Scientist: What is the target, and where does the binder sit on it?

Colleague: It is a ParB/RepB/Spo0J family partition protein from Actinoplanes, possibly just one domain. The site spans loops, helices and strands, mixing hydrophobic and charged side chains.

Scientist: The binder is an antibody Fv, and these are the sequences.

Target: MSEPVEIRLDRLLFPRPVPAGCDWAVIGLWVTHQRKTSSPVDPPIVVRPEGDYYRIVDGRHRTIAGHLAGRDAIAAIVEPNDE

Starting design: VH: DVQLQESGPSLVKPSQTLSLTCSVTGDLISRSEWSWIRKFPGNRLEYMGYVSSSGQTQYNPSLKSRISITRDTSKNQYYLDLNSVTTEDTATYYCANDPYGYWGQGTLVTVSA VL: DIVLTQSPATLSVTPGNSVSLSCRASQSVFFFLHWYQQKSHESPRLLIKFAKSLLSGIPSRFSGSGSGTDFTLSINSVETEDFGMYFCQQDIDDQLTFGGGTKLEIK

Here is the predicted structure of the unmutated complex.
């Protein structure tokens, strides 16, 4: 089990199309939460490496909310790519 | 440094298939996302589609019935096939690396009888 | 379909002056708006991702702002190497639409 790391938001790649699977009310709650605290998001998002970037596996709502709340980075667990 | 180079014919006849190759150096195509974009006369850009690091493809819906993007990881190349071309497909075609924003030099393909 | 409208179509500027280029979306793209530069006889290159994030190696005189439907690319103290075409591009959907471009030219 990997330790969470902080990953820059501009290094995270979204699944496409972005609106698929988004619950914008949930995103709004995360924006409010992330604006009120500087703590790492909990649970951390889950990502896989993709070159110098990371593909989001889980955490689309928290990541969008981080952008909207003006954060620079987000706590993430990096999973290895499938063999 | 990542470099991309397009290659293929500069002239294609209507109704034929336009086939282009992008040769990539400086990174492995299996590690990133690779796309095709074209620039029409008059400077209009159109995103055509991409192949992901896992080999999944996504195409612009306006081209979906005619486009195929494939890759050969052993040659570090990826490819564009555009079927049933018309003169409206005349454009400069670019291959590109989406996350980093690197583009090839572009190749002009003219569709003319 | 999402339409990106860039204005002005052409912007003439004396080097050393500052400019702002507009991109407006027909519906919200939130922050999924990116800016590209294409100089004469060169390939396009990505300048800014997610409305505001400068890519590595892009001069700090470039900046981006906006969200939703209204976006601006600003160049503080334009240099001679900045002349060329500027395009915005959205990727919130699978069309990945580009704007029509703004030509930045010497006055």
């Amino acid at each position: 089990m990997s330790e969470p790391v902080e990953i820059r938001l501009d290094r995270l790649l979204f699944p496409r199309p972005v609106p698929a699977g988004c619950d914008w009310a949930v995103i709004g709650l995360w924006v409010t939460h992330q604006r009120k605290t500087s703590s790492p998001v909990d649970p951390p998002i889950v990502v896989r490496p993709e070159g110098d970037y990371y593909r989001i596996v889980d955490g689309r709502h928290r990541t969008i909310a981080g952008h909207l709340a003006g954060r620079d980075a987000i706590a993430a667990i990096v999973e290895p790519n499938d063999e | 440094d990542v470099q991309l180079q397009e290659s293929g014919p500069s002239l294609v006849k209507p109704s034929q298939t336009l086939s282009l190759t992008c040769s990539v150096t400086g990174d492995l195509i299996s590690r990133s996302e690779w796309s095709w974009i074209r620039k029409f006369p008059g400077n209009r850009l159109e995103y055509m589609g991409y192949v992901s690091s896992s080999g999944q493809t996504q195409y612009n819906p306006s081209l979906k019935s005619r486009i195929s993007i494939t890759r050969d990881t052993s040659k570090n190349q990826y490819y564009l096939d555009l079927n049933s071309v018309t003169t409206e497909d005349t454009a400069t075609y670019y291959c590109a690396n989406d996350p980093y924003g690197y583009w090839g030099q572009g190749t002009l393909v003219t569709v003319s009888a | 379909d999402i339409v990106l409208t860039q204005s002005p179509a052409t912007l003439s500027v004396t080097p050393g002056n500052s400019v702002s280029l507009s991109c407006r979306a027909s519906q919200s793209v939130f922050f999924f708006l990116h800016w590209y530069q294409q100089k004469s006889h060169e390939s396009p290159r990505l300048l800014i991702k997610f409305a505001k994030s400068l890519l590595s190696g892009i001069p700090s005189r470039f900046s981006g702002s906006g969200s939703g439907t209204d976006f601006t690319l600003s160049i503080n103290s334009v240099e001679t190497e900045d002349f060329g075409m500027y395009f915005c591009q959205q990727d919130i959907d699978d069309q990945l639409t580009f704007g029509g471009g703004t030509k930045l030219e010497i006055k």

Colleague: Numbering runs sequentially along each chain. Binder residues carry VH or VL, and the rest belong to the target. All structures and binding outcomes here are predicted, not measured.

Scientist: In the first trial, if we swap in VL F32→M, does the binder hold on any differently?

Colleague: Yes, it is predicted to lose hold. VL F32, in CDR-L1, rests against F14 and V18. With methionine, no reliable pose emerges, so we can only infer that a flexible chain is a poor substitute for the ring.

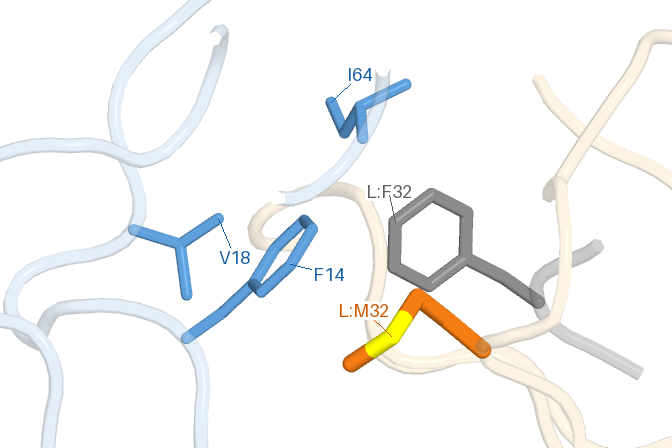
VL F32→M near F14, V18 and I64, with the old side chain gray, the new one orange and target residues blue. Each close-up shows one of several predicted models, with close polar atoms joined by dashes; the text goes by what most predictions agree on, which may be fewer bonds.

Scientist: True or false: VH S53→Y with VL I92→M changes binding very little.

Colleague: False; predicted binding deteriorates. In CDR-H2, the tyrosine lies against E50, which serine only grazed. In CDR-L3, methionine keeps the isoleucine's backbone hydrogen bond to V18 and its contact with P19, and adds packing against V18. These contacts don't explain the decline, and either mutation could be responsible.

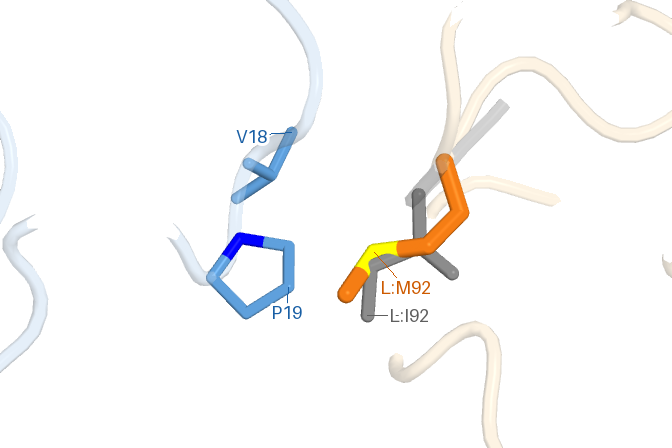
VL I92→M beside V18 and P19.

Scientist: Is the VL L96→M variant a stronger binder?

Colleague: No, it is predicted to bind about as well. Methionine at this CDR-L3 position settles against R16, which leucine hardly reaches, and VH D98 gains a salt bridge to R16. Neither brings a clear benefit, so the starting design remains our template, the best so far.

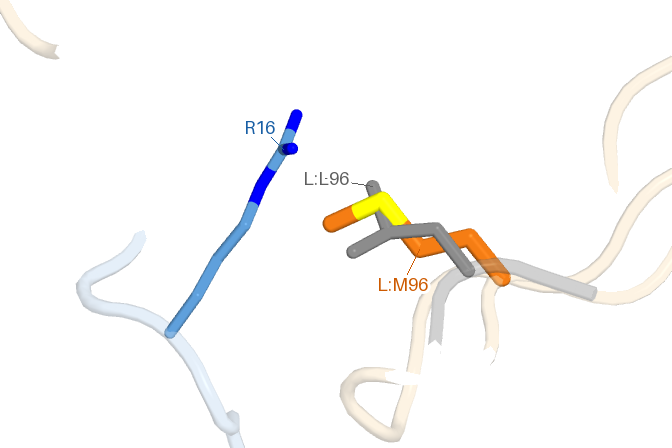
VL L96→M beside R16.

Scientist: If VL D94→L went in, would the complex be more or less stable?

Colleague: About equally stable, by prediction. The CDR-L3 aspartate only brushes P17, while leucine leans on both R16 and P17. The position seems to tolerate losing its charge without rewarding the extra nonpolar contact.

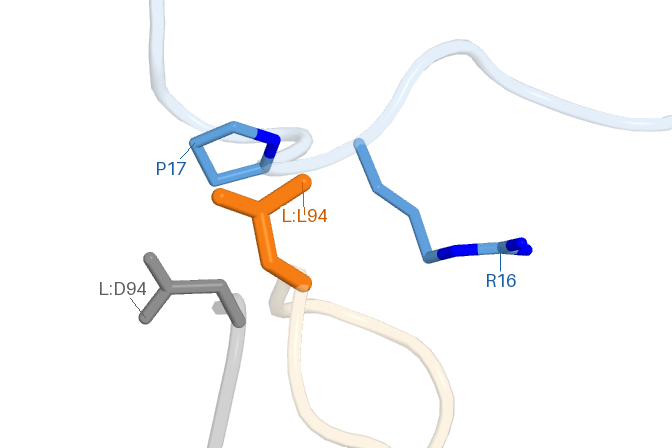
VL D94→L beside R16 and P17.

Scientist: Does swapping in VL F50→L and VL D94→H alter the grip?

Colleague: Not really; the modelled grip is as before. VL F50, in CDR-L2, covers D10, F14 and H67, whereas leucine makes a hydrogen bond to H67 through its backbone. The histidine lies against R16 and P17. VL K52 also gains contact with H67, and VL L96 with R16, so gains may offset losses.

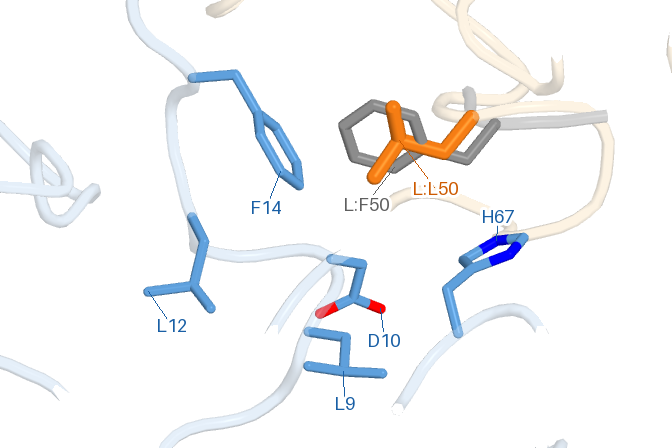
VL F50→L among L9, D10, L12, F14 and H67.

Scientist: True or false: VH S53→N with VL L96→M makes little difference.

Colleague: True, according to the prediction. Asparagine skims E50 just as serine does. The methionine again meets R16, and the VH D98 salt bridge reappears, much as with VL L96→M alone.

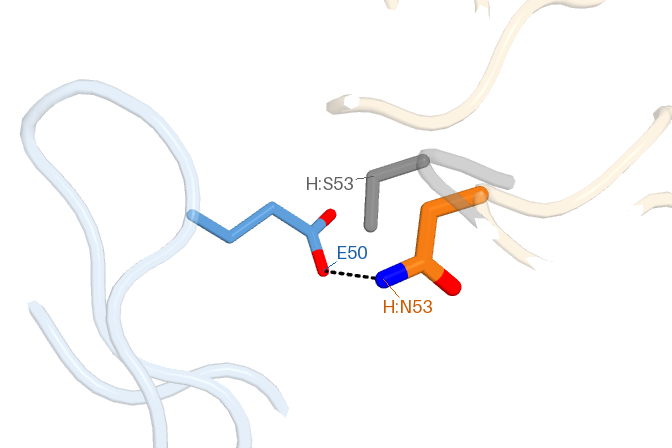
VH S53→N near E50.

Scientist: Does VL I92→F make a stronger binder?

Colleague: Yes, it is predicted to be stronger, and it becomes the template. Phenylalanine keeps the backbone hydrogen bond to V18 and packs against both V18 and P19. Elsewhere, VH Y100 gains contact with G51, VL D94 with P17, and VL L96 with R16. Methionine also reached V18, in a pair that fared worse, so the benefit may lie in how a flat ring fits this nonpolar stretch.

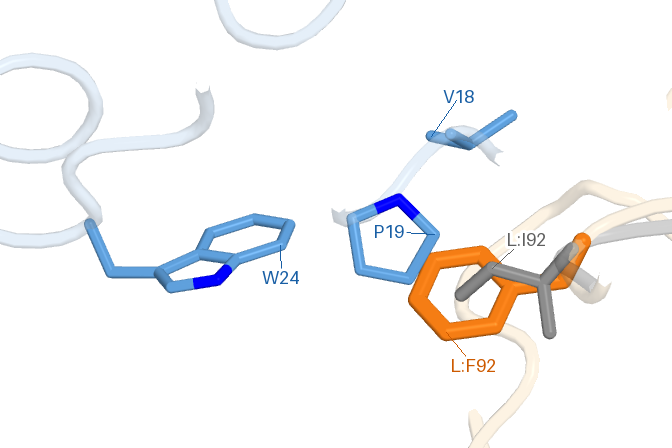
VL I92→F near V18, P19 and W24.

Scientist: With VL F31→N and VL F92→M, would the complex be more or less stable?

Colleague: Much less stable, the prediction says, and no dependable pose is found. In the template, VL F31 of CDR-L1 nestles among F14, I64, H67 and L68. A small polar asparagine should suit that largely hydrophobic patch poorly, but the ring over V18 and P19 goes too, so we cannot divide the blame.

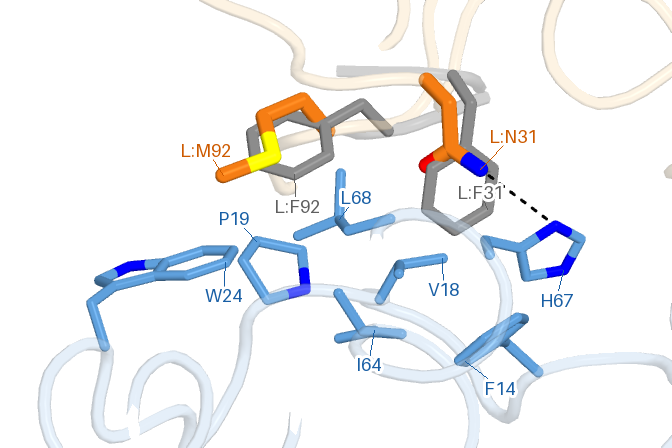
VL F31→N and VL F92→M with F14, V18, P19, W24, I64, H67 and L68.

Scientist: If we swap in VL S53→Q, does the hold change?

Colleague: Yes, the predicted hold weakens. The CDR-L2 serine sits against D10. Glutamine keeps that contact and adds a hydrogen bond to the D10 backbone, so the contacts don't account for the loss.

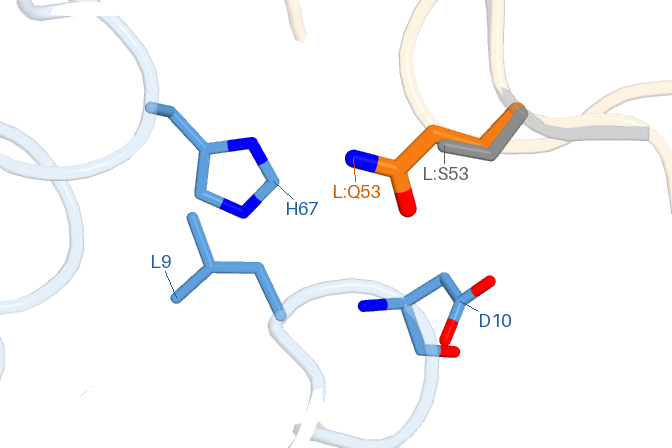
VL S53→Q near L9, D10 and H67.

Scientist: True or false: VH Y100→R changes binding very little.

Colleague: False; predicted binding improves greatly, and this becomes the template. The CDR-H3 tyrosine packs against E50, G51 and Y53, with hydrogen bonds to the backbones of E50 and G51. Arginine keeps the E50 backbone bond and the Y53 contact, and reaches L13, which VH P99 stops touching. Its long stem and hydrogen-bonding tip plausibly suit this mixed surface. The positive charge may help near E50, though no salt bridge appears.

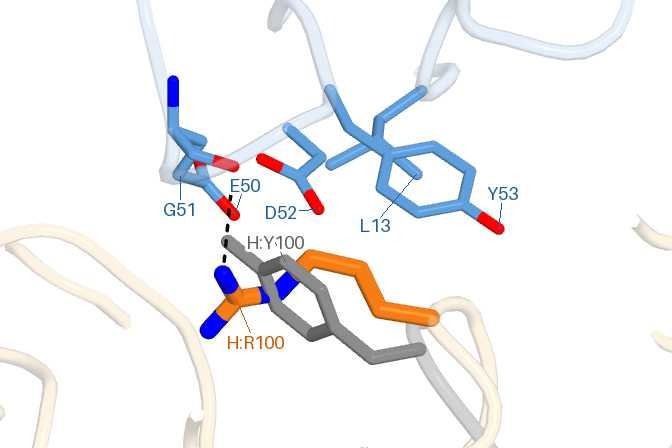
VH Y100→R among L13, E50, G51, D52 and Y53.

Scientist: Is the VL F92→I variant a stronger binder?

Colleague: No, it is predicted to be weaker. Returning to isoleucine preserves the backbone bond to V18 and the P19 contact but gives up the packing against V18. The ring evidently still helps with VH R100 in place.

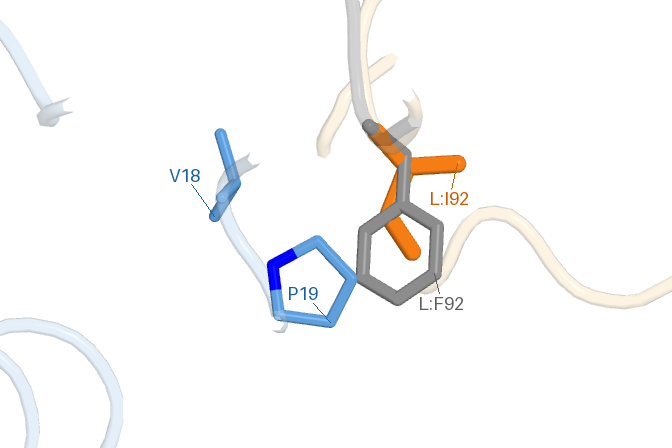
VL F92→I beside V18 and P19.

Scientist: Would VL F31→L with VL F50→N make the complex more or less stable?

Colleague: Far less stable, as modelled. Leucine retains I64, H67 and L68 but misses F14, while asparagine leaves D10 and only grazes F14 and H67. VL F32 picks up I64, but VL S53 loses D10, VL F92 loses its packing on V18, and VH R100 loses its bond to E50. Taking two rings off F14 together is a likely cause.

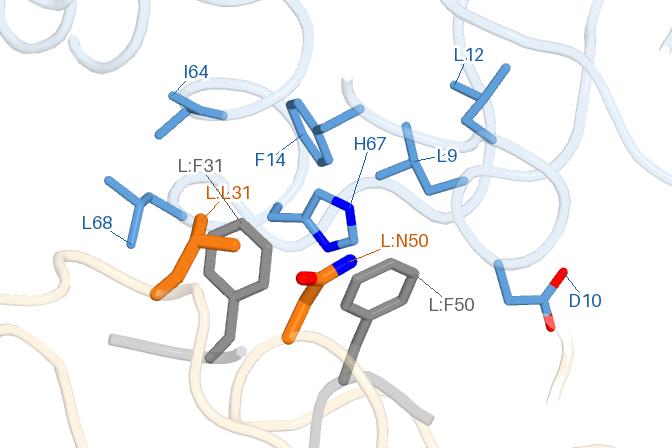
VL F31→L and VL F50→N with L9, D10, L12, F14, I64, H67 and L68.

Scientist: If we swap in VH Y50→D and VL D91→E, does the binder hold on differently?

Colleague: Yes, it is expected to lose much of its hold. In CDR-H2, aspartate replaces the tyrosine's packing against R16 with a salt bridge. In CDR-L3, glutamate loses the salt bridge that VL D91 made to R16. Hydrogen bonds also vanish from VH Y47 to R16, VH R100 to E50, and VL F92 to V18, though VL F32 gains I64. R16 seems to need well-placed partners, beyond nearby negative charge.

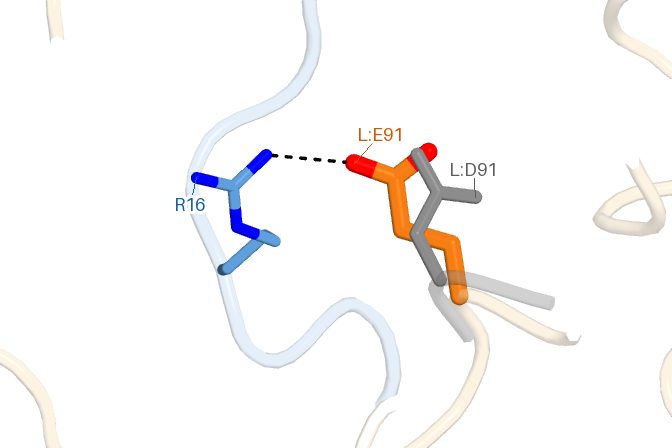
VL D91→E beside R16.

Scientist: True or false: VL F50→M with VL F92→E leaves binding much the same.

Colleague: False; computed binding deteriorates sharply. Methionine keeps F14 and H67 but drops D10. Glutamate hardly meets V18, losing both the backbone bond and the packing on V18 and P19. VL F31 slips off F14, while VH P99 gains R16. A charge facing nonpolar residues is a reasonable suspect, though this pair doesn't isolate it.

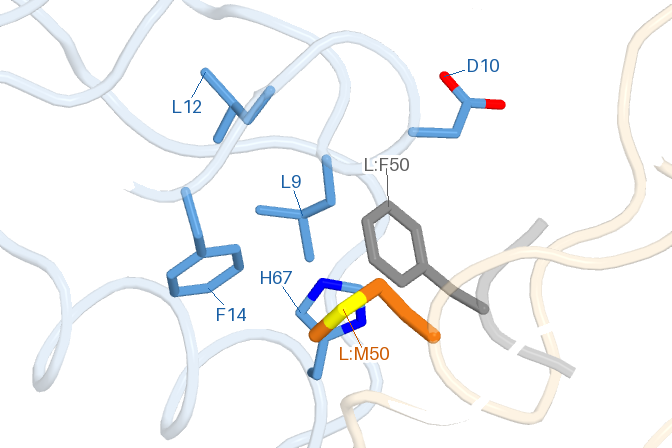
VL F50→M among L9, D10, L12, F14 and H67.

Scientist: Does VH S30→Y give a stronger binder?

Colleague: No, predicted binding is about the same. Neither residue at this CDR-H1 position makes lasting contact with the target. VH P99 comes against R16, with no clear effect.

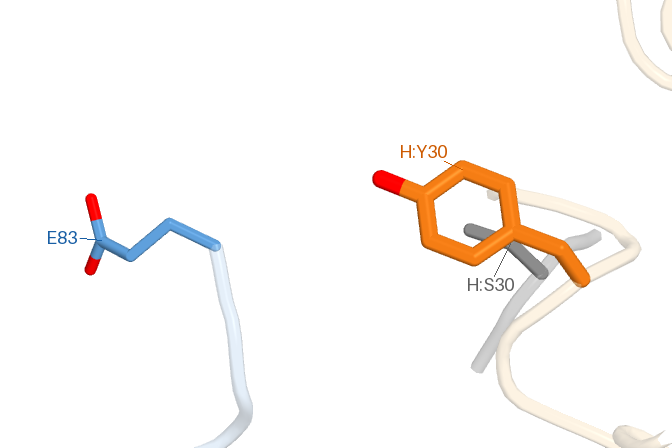
VH S30→Y with E83.

Scientist: If VH E33→D and VL S53→Y went in, would the complex be more or less stable?

Colleague: More stable, by prediction, and both join the template. In CDR-H1, glutamate forms salt bridges with R16 and R55, while the shorter aspartate keeps only R55. The tyrosine stays against D10 and adds a hydrogen bond to the R71 backbone, and VH P99 gains R16. Tyrosine's reach may help where glutamine's bond to D10 did not, but neither mutation can take the credit alone.

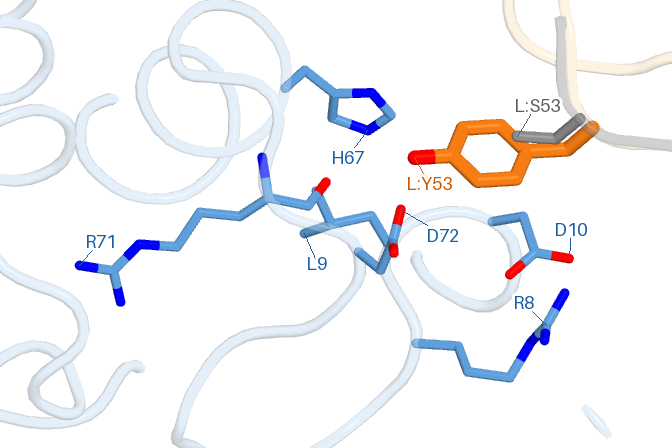
VL S53→Y near R8, L9, D10, H67, R71 and D72.

Scientist: Does swapping in VH R100→Q and VL F92→L change the hold?

Colleague: Yes, the predicted hold is far weaker. Glutamine loses the E50 backbone bond and only skims L13, R16 and Y53. VL F92 by now covers V18, P19 and W24, but leucine keeps just P19 and loses the V18 backbone bond. VH Y47 and VH P99 let go of R16, and VL K49 of Y53. A new hydrogen bond from VH Y102 to D52 apparently cannot make up for all that.

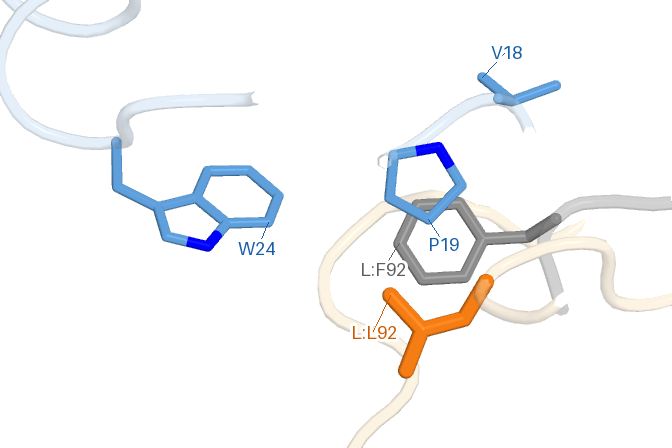
VL F92→L near V18, P19 and W24.

Scientist: True or false: VL F32→H changes binding very little.

Colleague: False; binding is predicted to deteriorate. Histidine touches F14 and V18 just as phenylalanine does, so the contacts alone don't show why. Since methionine also fared worse, this spot probably prefers a ring that is both flat and nonpolar.

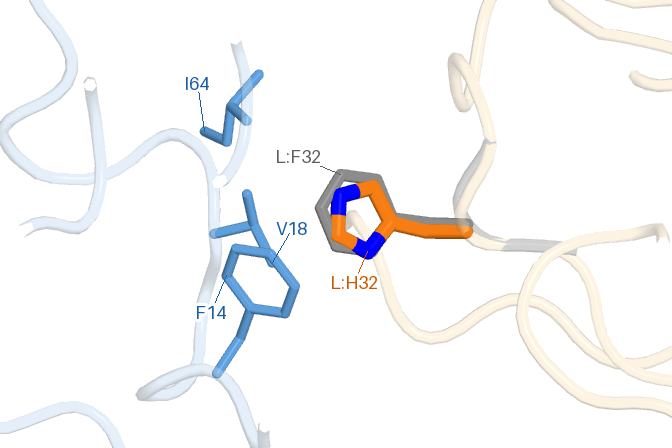
VL F32→H near F14, V18 and I64.

Scientist: Which design comes out best overall?

Colleague: The template carrying VH E33→D, VH Y100→R, VL S53→Y and VL I92→F. It is predicted to bind far better than the starting design, with a confidently modelled interface.

Final design: VH: DVQLQESGPSLVKPSQTLSLTCSVTGDLISRSDWSWIRKFPGNRLEYMGYVSSSGQTQYNPSLKSRISITRDTSKNQYYLDLNSVTTEDTATYYCANDPRGYWGQGTLVTVSA VL: DIVLTQSPATLSVTPGNSVSLSCRASQSVFFFLHWYQQKSHESPRLLIKFAKYLLSGIPSRFSGSGSGTDFTLSINSVETEDFGMYFCQQDFDDQLTFGGGTKLEIK

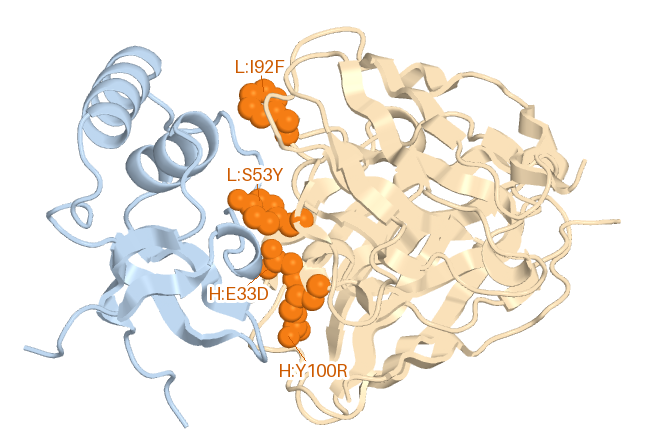
The final complex, with the target pale blue, the binder pale orange and side chains that differ from the start as orange spheres.

Scientist: So what does this target want from a binder?

Colleague: The predictions favor aromatic rings on its hydrophobic surface: VL F32 against F14 and V18, and VL F92 over V18, P19 and W24, with its backbone bonded to V18. VL F31 covers the patch of F14, I64, H67 and L68, and VL F50 adjoins it, though both were changed only in pairs, and leucine at VL 50 was tolerated in one.

On the polar side, they favor arginine at VH 100, reaching L13, Y53 and the E50 backbone. R16 is held by VL D91, VH D98 and VH Y47. VH D33 at R55 and VL Y53 at D10 and R71 are favored as a pair. VL 94, VL 96 and VH 30 seem tolerant of the changes tried.

The predictions argue against replacing the rings at VL 32 and VL 92, stripping several rings from around F14, rearranging the acidic partners of R16 on charge alone, or putting glutamine at VL 53. An added contact does not by itself mean better predicted binding.